The starting design is a helical minibinder of 72 residues that lies with its second helix against the target, the UPF0102 protein EV699_11669 from Pseudomonadota.

Target sequence: MAARKPPGHNDPGAENLSPAQRRGRVGEDQALHYLEGQGLRLVARNVRYPVGELDIVMLDGDCLVFVEVRRRRDAGFGSPAESVTRSKQQRLIRAAQYYLVQHPHRAGCRFDVIAITPGPCEARLEWIRDAFSA

Starting binder sequence: RSLVEEQMEKIKIDDPRKKLILLELVIEQLVDDAKEDIEKAEEAGKEGKARESKEKLAEYEEVLAEIRKELQ

In silico complex, binder last:
Amino acid sequence: MAARKPPGHNDPGAENLSPAQRRGRVGEDQALHYLEGQGLRLVARNVRYPVGELDIVMLDGDCLVFVEVRRRRDAGFGSPAESVTRSKQQRLIRAAQYYLVQHPHRAGCRFDVIAITPGPCEARLEWIRDAFSA
Amino acid sequence: RSLVEEQMEKIKIDDPRKKLILLELVIEQLVDDAKEDIEKAEEAGKEGKARESKEKLAEYEEVLAEIRKELQ
Repeated sequence: MAARKPPGHNDPGAENLSPAQRRGRVGEDQALHYLEGQGLRLVARNVRYPVGELDIVMLDGDCLVFVEVRRRRDAGFGSPAESVTRSKQQRLIRAAQYYLVQHPHRAGCRFDVIAITPGPCEARLEWIRDAFSA
Repeated sequence: RSLVEEQMEKIKIDDPRKKLILLELVIEQLVDDAKEDIEKAEEAGKEGKARESKEKLAEYEEVLAEIRKELQ
């Protein structure tokens, strides 16, 4: 079976990714593993539509959860959920709507944020459930 | 070719009503993008670009209204 890392698979390796690309991929993997440890089940990831993108889509029981992963450059003011602009929220909402037209889901849906904040020893992960509404 | 025909060709779903719903979402995003373009152009004093974006916005809003009428 061919490798399942399309961007890094077609290169000499993941070492050629930019620092931002590498940090983004690490953050998404970290968020996914954390949420799986909390009992959520992966449905899809890296879903791209003309209207926007969905980082991670999960099931929390019957509830479909659209997860946005955010990384703060430094330990700043306010929560990362407060830094998700209304423009970004609208794109996420439209991407979720696009997804639901193609994959109907009758139980509830919500938007969560995983905030990854760098720290002196290790990055901190914060799970903000129901971070914003449509 | 019209904006509707162009965008409809990009949507690969077979169900005509679902296709129209997806088109509505696409046009809504184009409306938002045009509004942002107008704000940026006016802030930068770029009168020509602002005018072009306002013309696009008017077209998109007209198309959006037609789509919503069809979805009723």

All structures here are computed, and each outcome comes from comparing modelled interfaces rather than from measurement.

The binder's second helix begins with mostly nonpolar contacts. Its Lys18 rests against target Val101, Leu22 against target Tyr98 and Val101, Leu25 against target Gln97 and Tyr98, and Val26 against Val51 in a target loop. Further along, the chemistry turns polar. Binder Gln29 lies against target Val51 and Arg91 and hydrogen-bonds to target Arg94. Binder Glu28 and Asp32 form salt bridges with that same Arg94, while Asp33 pairs with target Arg91 and Glu36 hydrogen-bonds to target Ser87. This design is the first running best, and each mutant is built on the running best and compared with it.

The first mutant carries Gln29→Asn, and its predicted effect is unfavorable for binding. Asparagine keeps the amide but holds it one methylene closer to the backbone. Glutamine reaches target Val51, Arg91 and Arg94, and the shorter side chain may fit among them less well. The mutant cannot be placed on the target with confidence, so this remains an inference, and Gln29 stays.

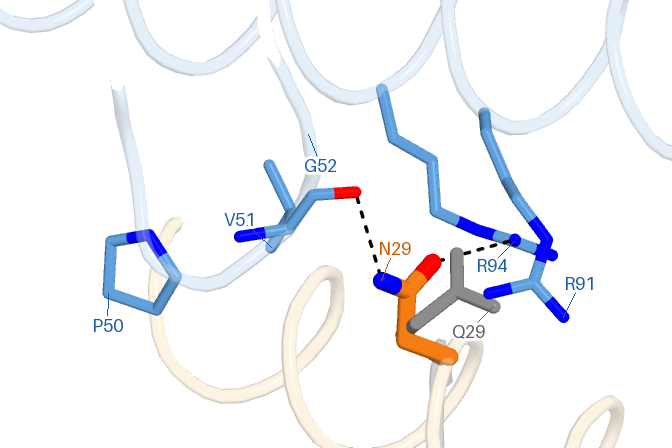
Gln29→Asn, with the old side chain in gray, the new one in orange, and target Pro50, Val51, Gly52, Arg91 and Arg94 in blue. Throughout, dashed lines are the polar contacts of just the one model drawn; the text goes by what most predictions agree on, which may be fewer bonds.

When introduced into this binder, Glu28→Gln is predicted to impair binding. Glutamate both lies against target Arg94 and forms a salt bridge with it. Glutamine, nearly the same size but neutral, keeps the packing and loses the salt bridge. Because the shape changes so little, the comparison suggests that the charge itself matters, and Glu28 is retained.

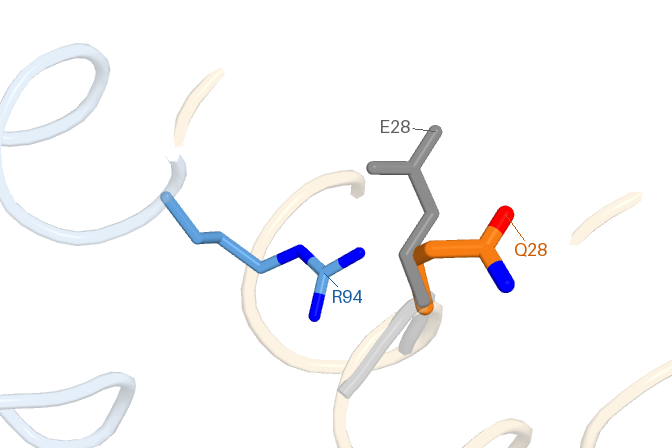
Glu28→Gln beside target Arg94.

If Val26→Met is introduced, the computed verdict is impaired binding. Valine touches target Val51, and the longer methionine extends to Pro50 and Tyr98 as well. Touching more of the target does not guarantee a better fit: the extra bulk may crowd a place where the helix already sits close. The starting design remains the running best.

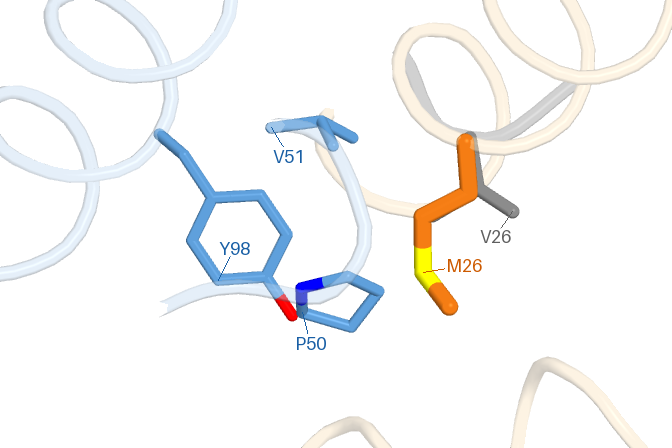
Val26→Met with target Pro50, Val51 and Tyr98.

Once Arg1→Met is introduced, the binder is predicted to be neither tighter nor weaker. This position lies in the loop at the binder's amino terminus, and neither side chain makes a lasting contact with the target. That is consistent with so large a chemical change having so little effect. The substitution is not carried forward.

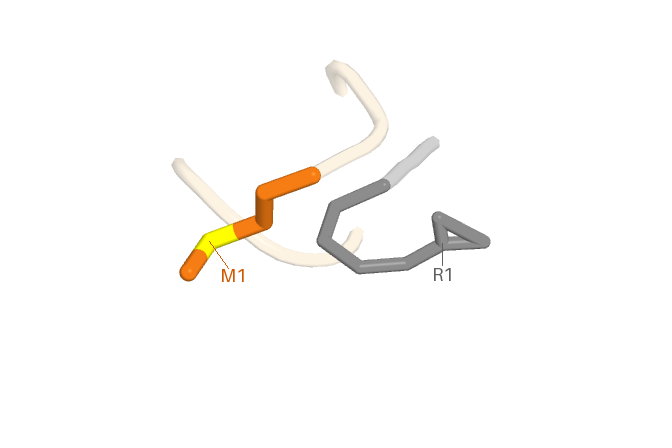
Arg1→Met, with the old binder laid onto the new pose and no target residue near enough to draw.

Against the running best, the Lys18→Ile mutant loses on predicted affinity. Lysine is known for its charge, but it also has a long, flexible hydrocarbon stem, a reasonable partner for target Val101. Isoleucine is shorter and branches next to the backbone, so it may be unable to reproduce that contact. The mutant has no reliable modelled placement, and Lys18 stays.

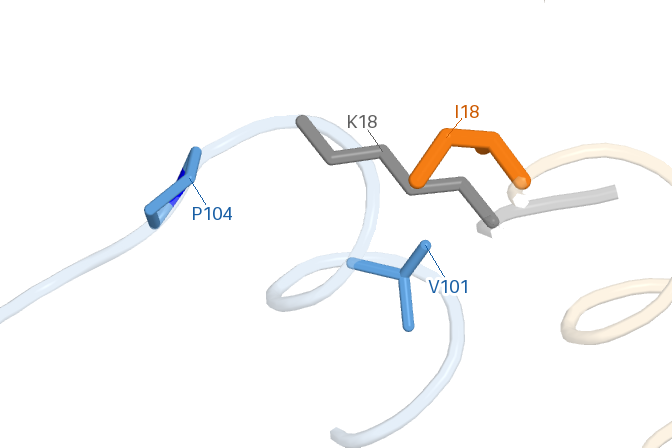
Lys18→Ile with target Val101 and Pro104.

For Leu22→Asp, the predicted effect is strongly unfavorable. Leucine lies against the ring of target Tyr98 and against Val101, whereas the aspartate mutant finds no convincing bound arrangement. Taking a carboxylate out of water is costly unless a suitable partner awaits it, and this largely nonpolar patch probably offers little compensation. The substitution is dropped.

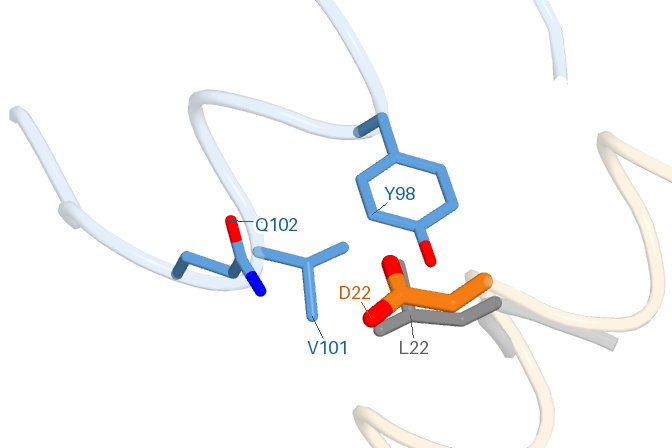
Leu22→Asp laid onto the earlier design's pose, with target Tyr98, Val101 and Gln102.

When introduced into the binder, Glu66→Ser improves predicted binding. The position is in the binder's third helix, and neither glutamate nor serine keeps any contact with the target, so the contacts do not explain the gain. An indirect effect through the binder's charge or fold is possible. This mutant becomes the running best, and Ser66 is carried forward.

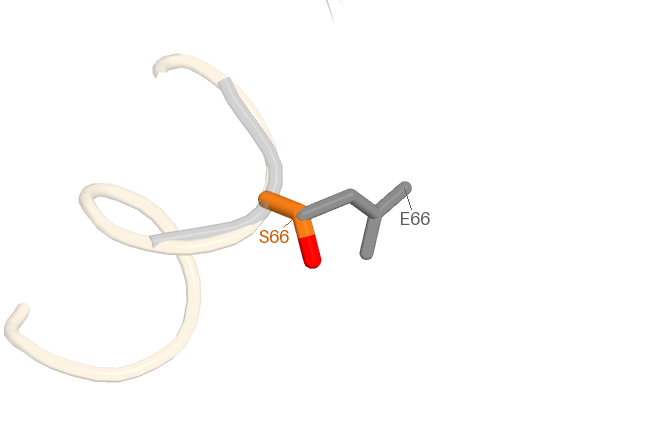
Glu66→Ser, with no target residue close enough to be drawn.

If Ile11→Arg is introduced, the expected result is a large impairment. Ile11 sits in a binder loop and only grazes target Tyr98, yet with arginine there the complex can no longer be modelled confidently. So light a contact hardly accounts for the loss. Isoleucine may help to organize the binder's own loop, or a long cationic side chain may be unwelcome beside the nonpolar patch. Ile11 is kept.

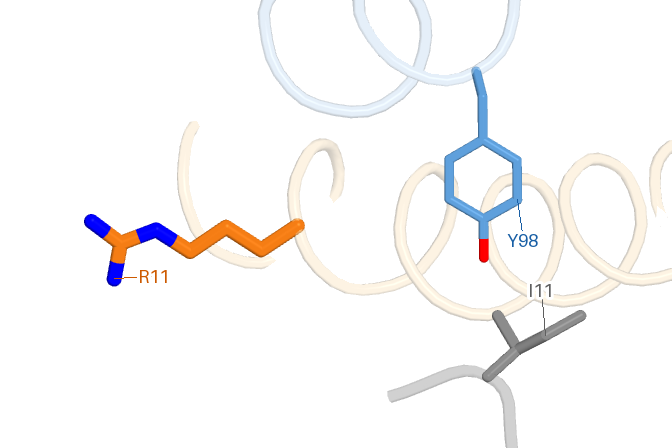
Ile11→Arg laid onto the earlier design's pose, with target Tyr98.

Once Leu20→Glu is introduced, the design becomes a tighter binder in the prediction. Although position 20 belongs to the second helix, neither residue there engages the target steadily, so there is no direct contact to credit. Added negative charge might suit an arginine-bearing target site, or the basic residues nearby in the binder's own helix, but both ideas are conjecture. The running best now carries Leu20→Glu/Glu66→Ser.

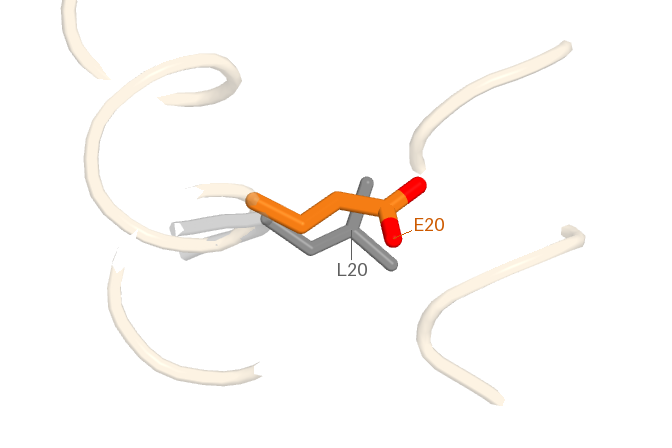
Leu20→Glu, with no target residue within drawing distance.

Against this running best, the Val26→Leu mutant loses on computed affinity. Like methionine, leucine reaches target Pro50 and Tyr98 in addition to Val51, and elsewhere binder Lys10 comes to rest against target Pro50. Two larger hydrophobic residues of different shape have now widened the contact and fared worse, which suggests that the space beside the target loop suits a compact side chain. Val26 stays.

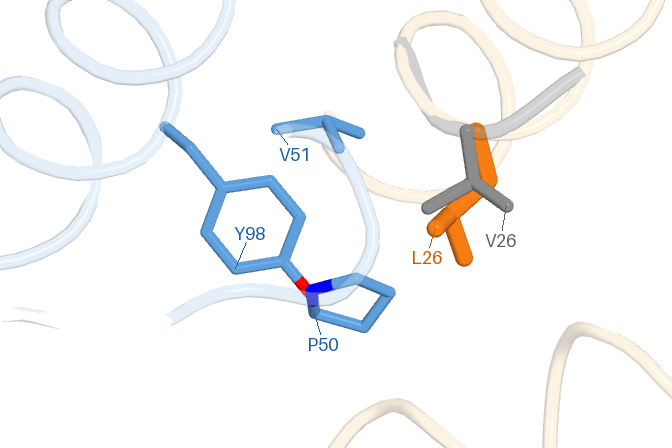
Val26→Leu with target Pro50, Val51 and Tyr98.

The next mutant, Asp33→Tyr, is predicted to be strongly unfavorable for binding. Aspartate forms a salt bridge with target Arg91, and the tyrosine mutant has no trustworthy bound pose. An aromatic ring can in principle stack against arginine, but nothing here indicates that it does. Either the lost charge or the added bulk could be responsible, and the substitution is set aside.

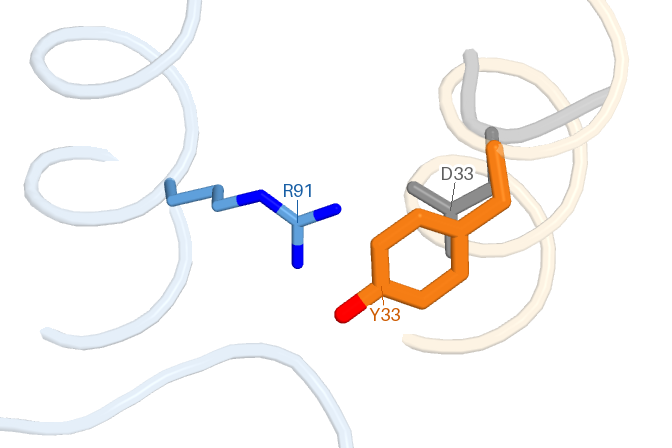
Asp33→Tyr laid onto the earlier design's pose, with target Arg91.

When introduced at the same position, Asp33→Leu greatly impairs predicted binding. Leucine cannot form the salt bridge to target Arg91 either, and the binder's placement is again uncertain. Since a smaller aliphatic side chain also does badly, the simplest inference from the pair is that Arg91 needs an acidic partner. Asp33 remains.

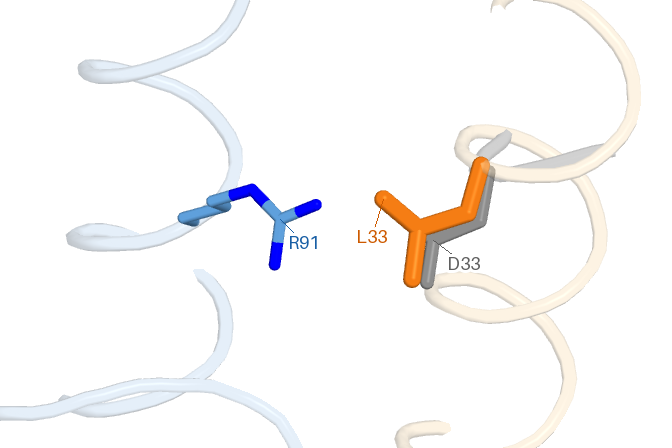
Asp33→Leu laid onto the earlier design's pose, with target Arg91.

If Lys18→Val is introduced, the computed verdict is a large impairment. Lysine's contact with target Val101 gives way to a complex too uncertain to interpret. Valine and isoleucine both branch at the beta carbon, have less reach than lysine, are less at home in a helix and lack its charge. Any of these shared features could explain the two losses, and the running best keeps its lysine.

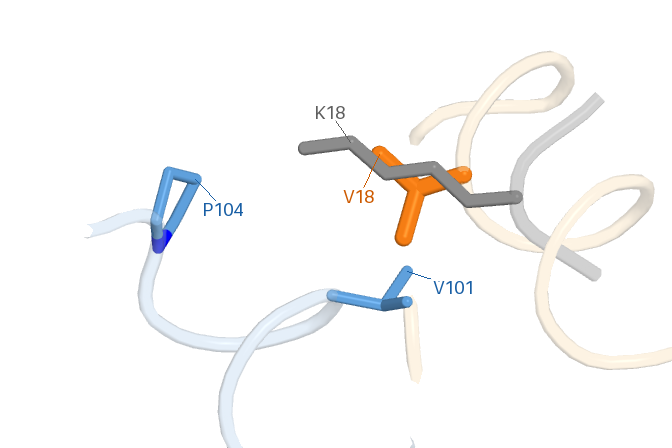
Lys18→Val with target Val101 and Pro104.

Once Glu28→Asp is introduced, the binder is predicted to become much weaker. Aspartate still lies against target Arg94 and still forms the salt bridge, so the contacts alone do not explain the drop. The shorter side chain may make the pairing with poorer geometry, and aspartate also favors helices less than glutamate does. Taken with the glutamine mutant, this suggests that position 28 needs both the charge and the length of glutamate, which is retained.

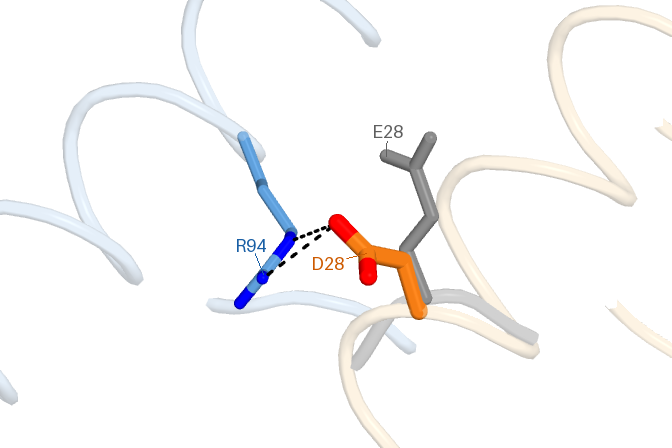
Glu28→Asp beside target Arg94.

Against the running best, the Gln29→His mutant loses heavily on predicted affinity. In the running best, glutamine nestles against target Val51, Arg91 and Arg94 and hydrogen-bonds to Arg94. With histidine, no dependable pose emerges. Its ring can form hydrogen bonds too, but it is wider and more rigid, and probably cannot follow glutamine's path between these residues. The substitution is not kept.

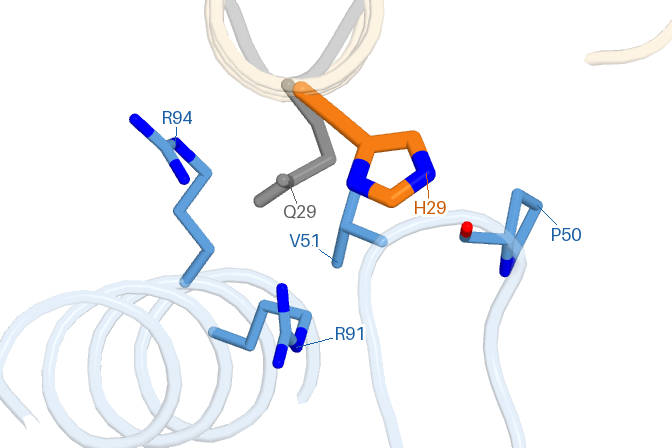
Gln29→His with target Pro50, Val51, Arg91 and Arg94.

Gln29→Asn now returns on the Leu20→Glu/Glu66→Ser background, and its predicted effect is strongly unfavorable. This time there is a pose to inspect. Asparagine keeps the packing against target Val51 and Arg94 and the hydrogen bond to Arg94, but trades packing against Arg91 for a hydrogen bond to it. The new bond apparently does not make up for the fit of the longer side chain. Asparagine has lost on both backgrounds, and Gln29 stays.

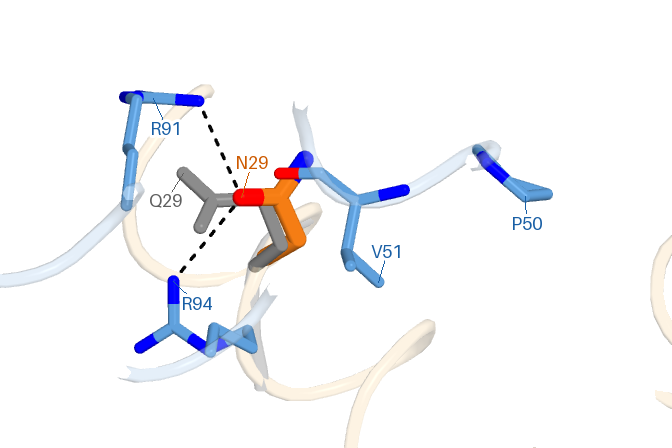
Gln29→Asn with target Pro50, Val51, Arg91 and Arg94.

When introduced into the running best, Leu22→Ala improves predicted binding. Alanine still touches target Tyr98 but gives up leucine's contact with Val101, while Ile13, in a binder loop, gains a contact with Tyr98. A plausible reading is that the small, helix-friendly side chain makes room for the loop to settle against the ring. Unlike aspartate at this position, it does so without bringing a charge into the nonpolar patch. The substitution is kept.

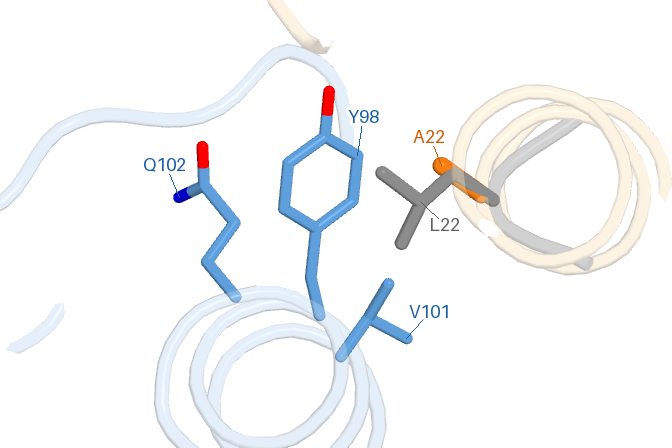
Leu22→Ala with target Tyr98, Val101 and Gln102.

The best design overall is therefore Leu20→Glu/Leu22→Ala/Glu66→Ser. It is predicted to bind far better than the starting design, and its interface is modelled with confidence.

Final binder sequence: RSLVEEQMEKIKIDDPRKKEIALELVIEQLVDDAKEDIEKAEEAGKEGKARESKEKLAEYEEVLASIRKELQ

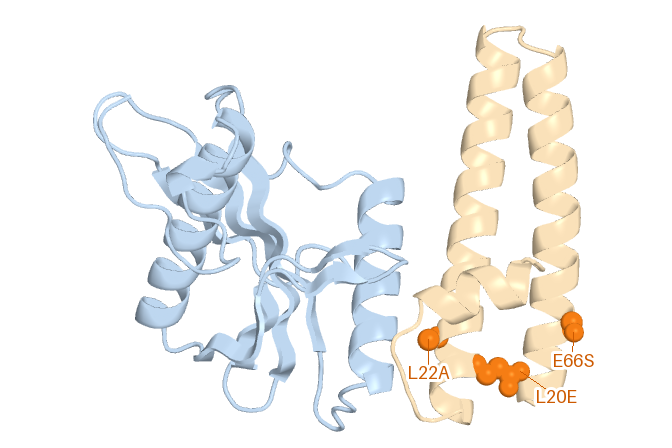
The whole final complex, with the target in pale blue, the binder in pale orange and the side chains that differ from the start as orange spheres.

Against this target, the predictions favor a helix that offers a nonpolar stretch followed by an acidic one. In the nonpolar stretch, binder Lys18 and Ile21 cover target Val101, Ala22 meets Tyr98, Leu25 lies along Arg94, Gln97 and Tyr98, and Val26 fits against Pro50 and Val51. From the binder's loop, Ile13 adds packing against target Tyr98 and Gln102. Fit appears to matter more than hydrophobic bulk here: position 22 does best small and uncharged, position 26 with compact valine, and position 18 with long, unbranched lysine.

In the acidic stretch, the predictions favor glutamate at binder position 28 for target Arg94, aspartate at 33 for target Arg91, and glutamine at 29 to reach both arginines and Val51. Binder Asp32 and Glu36 keep their contacts with target Arg94 and Ser87 respectively, though no mutant tests them. Away from the contacts, binder Glu20 and Ser66 are favored for reasons that remain unclear. The changes to avoid, as modelled, are removing the charge at 28 or 33, shortening the side chain at 28 or 29, placing histidine at 29, enlarging 26, putting a beta-branched residue at 18, and bringing aspartate at 22 or arginine at 11 up to the patch around target Tyr98.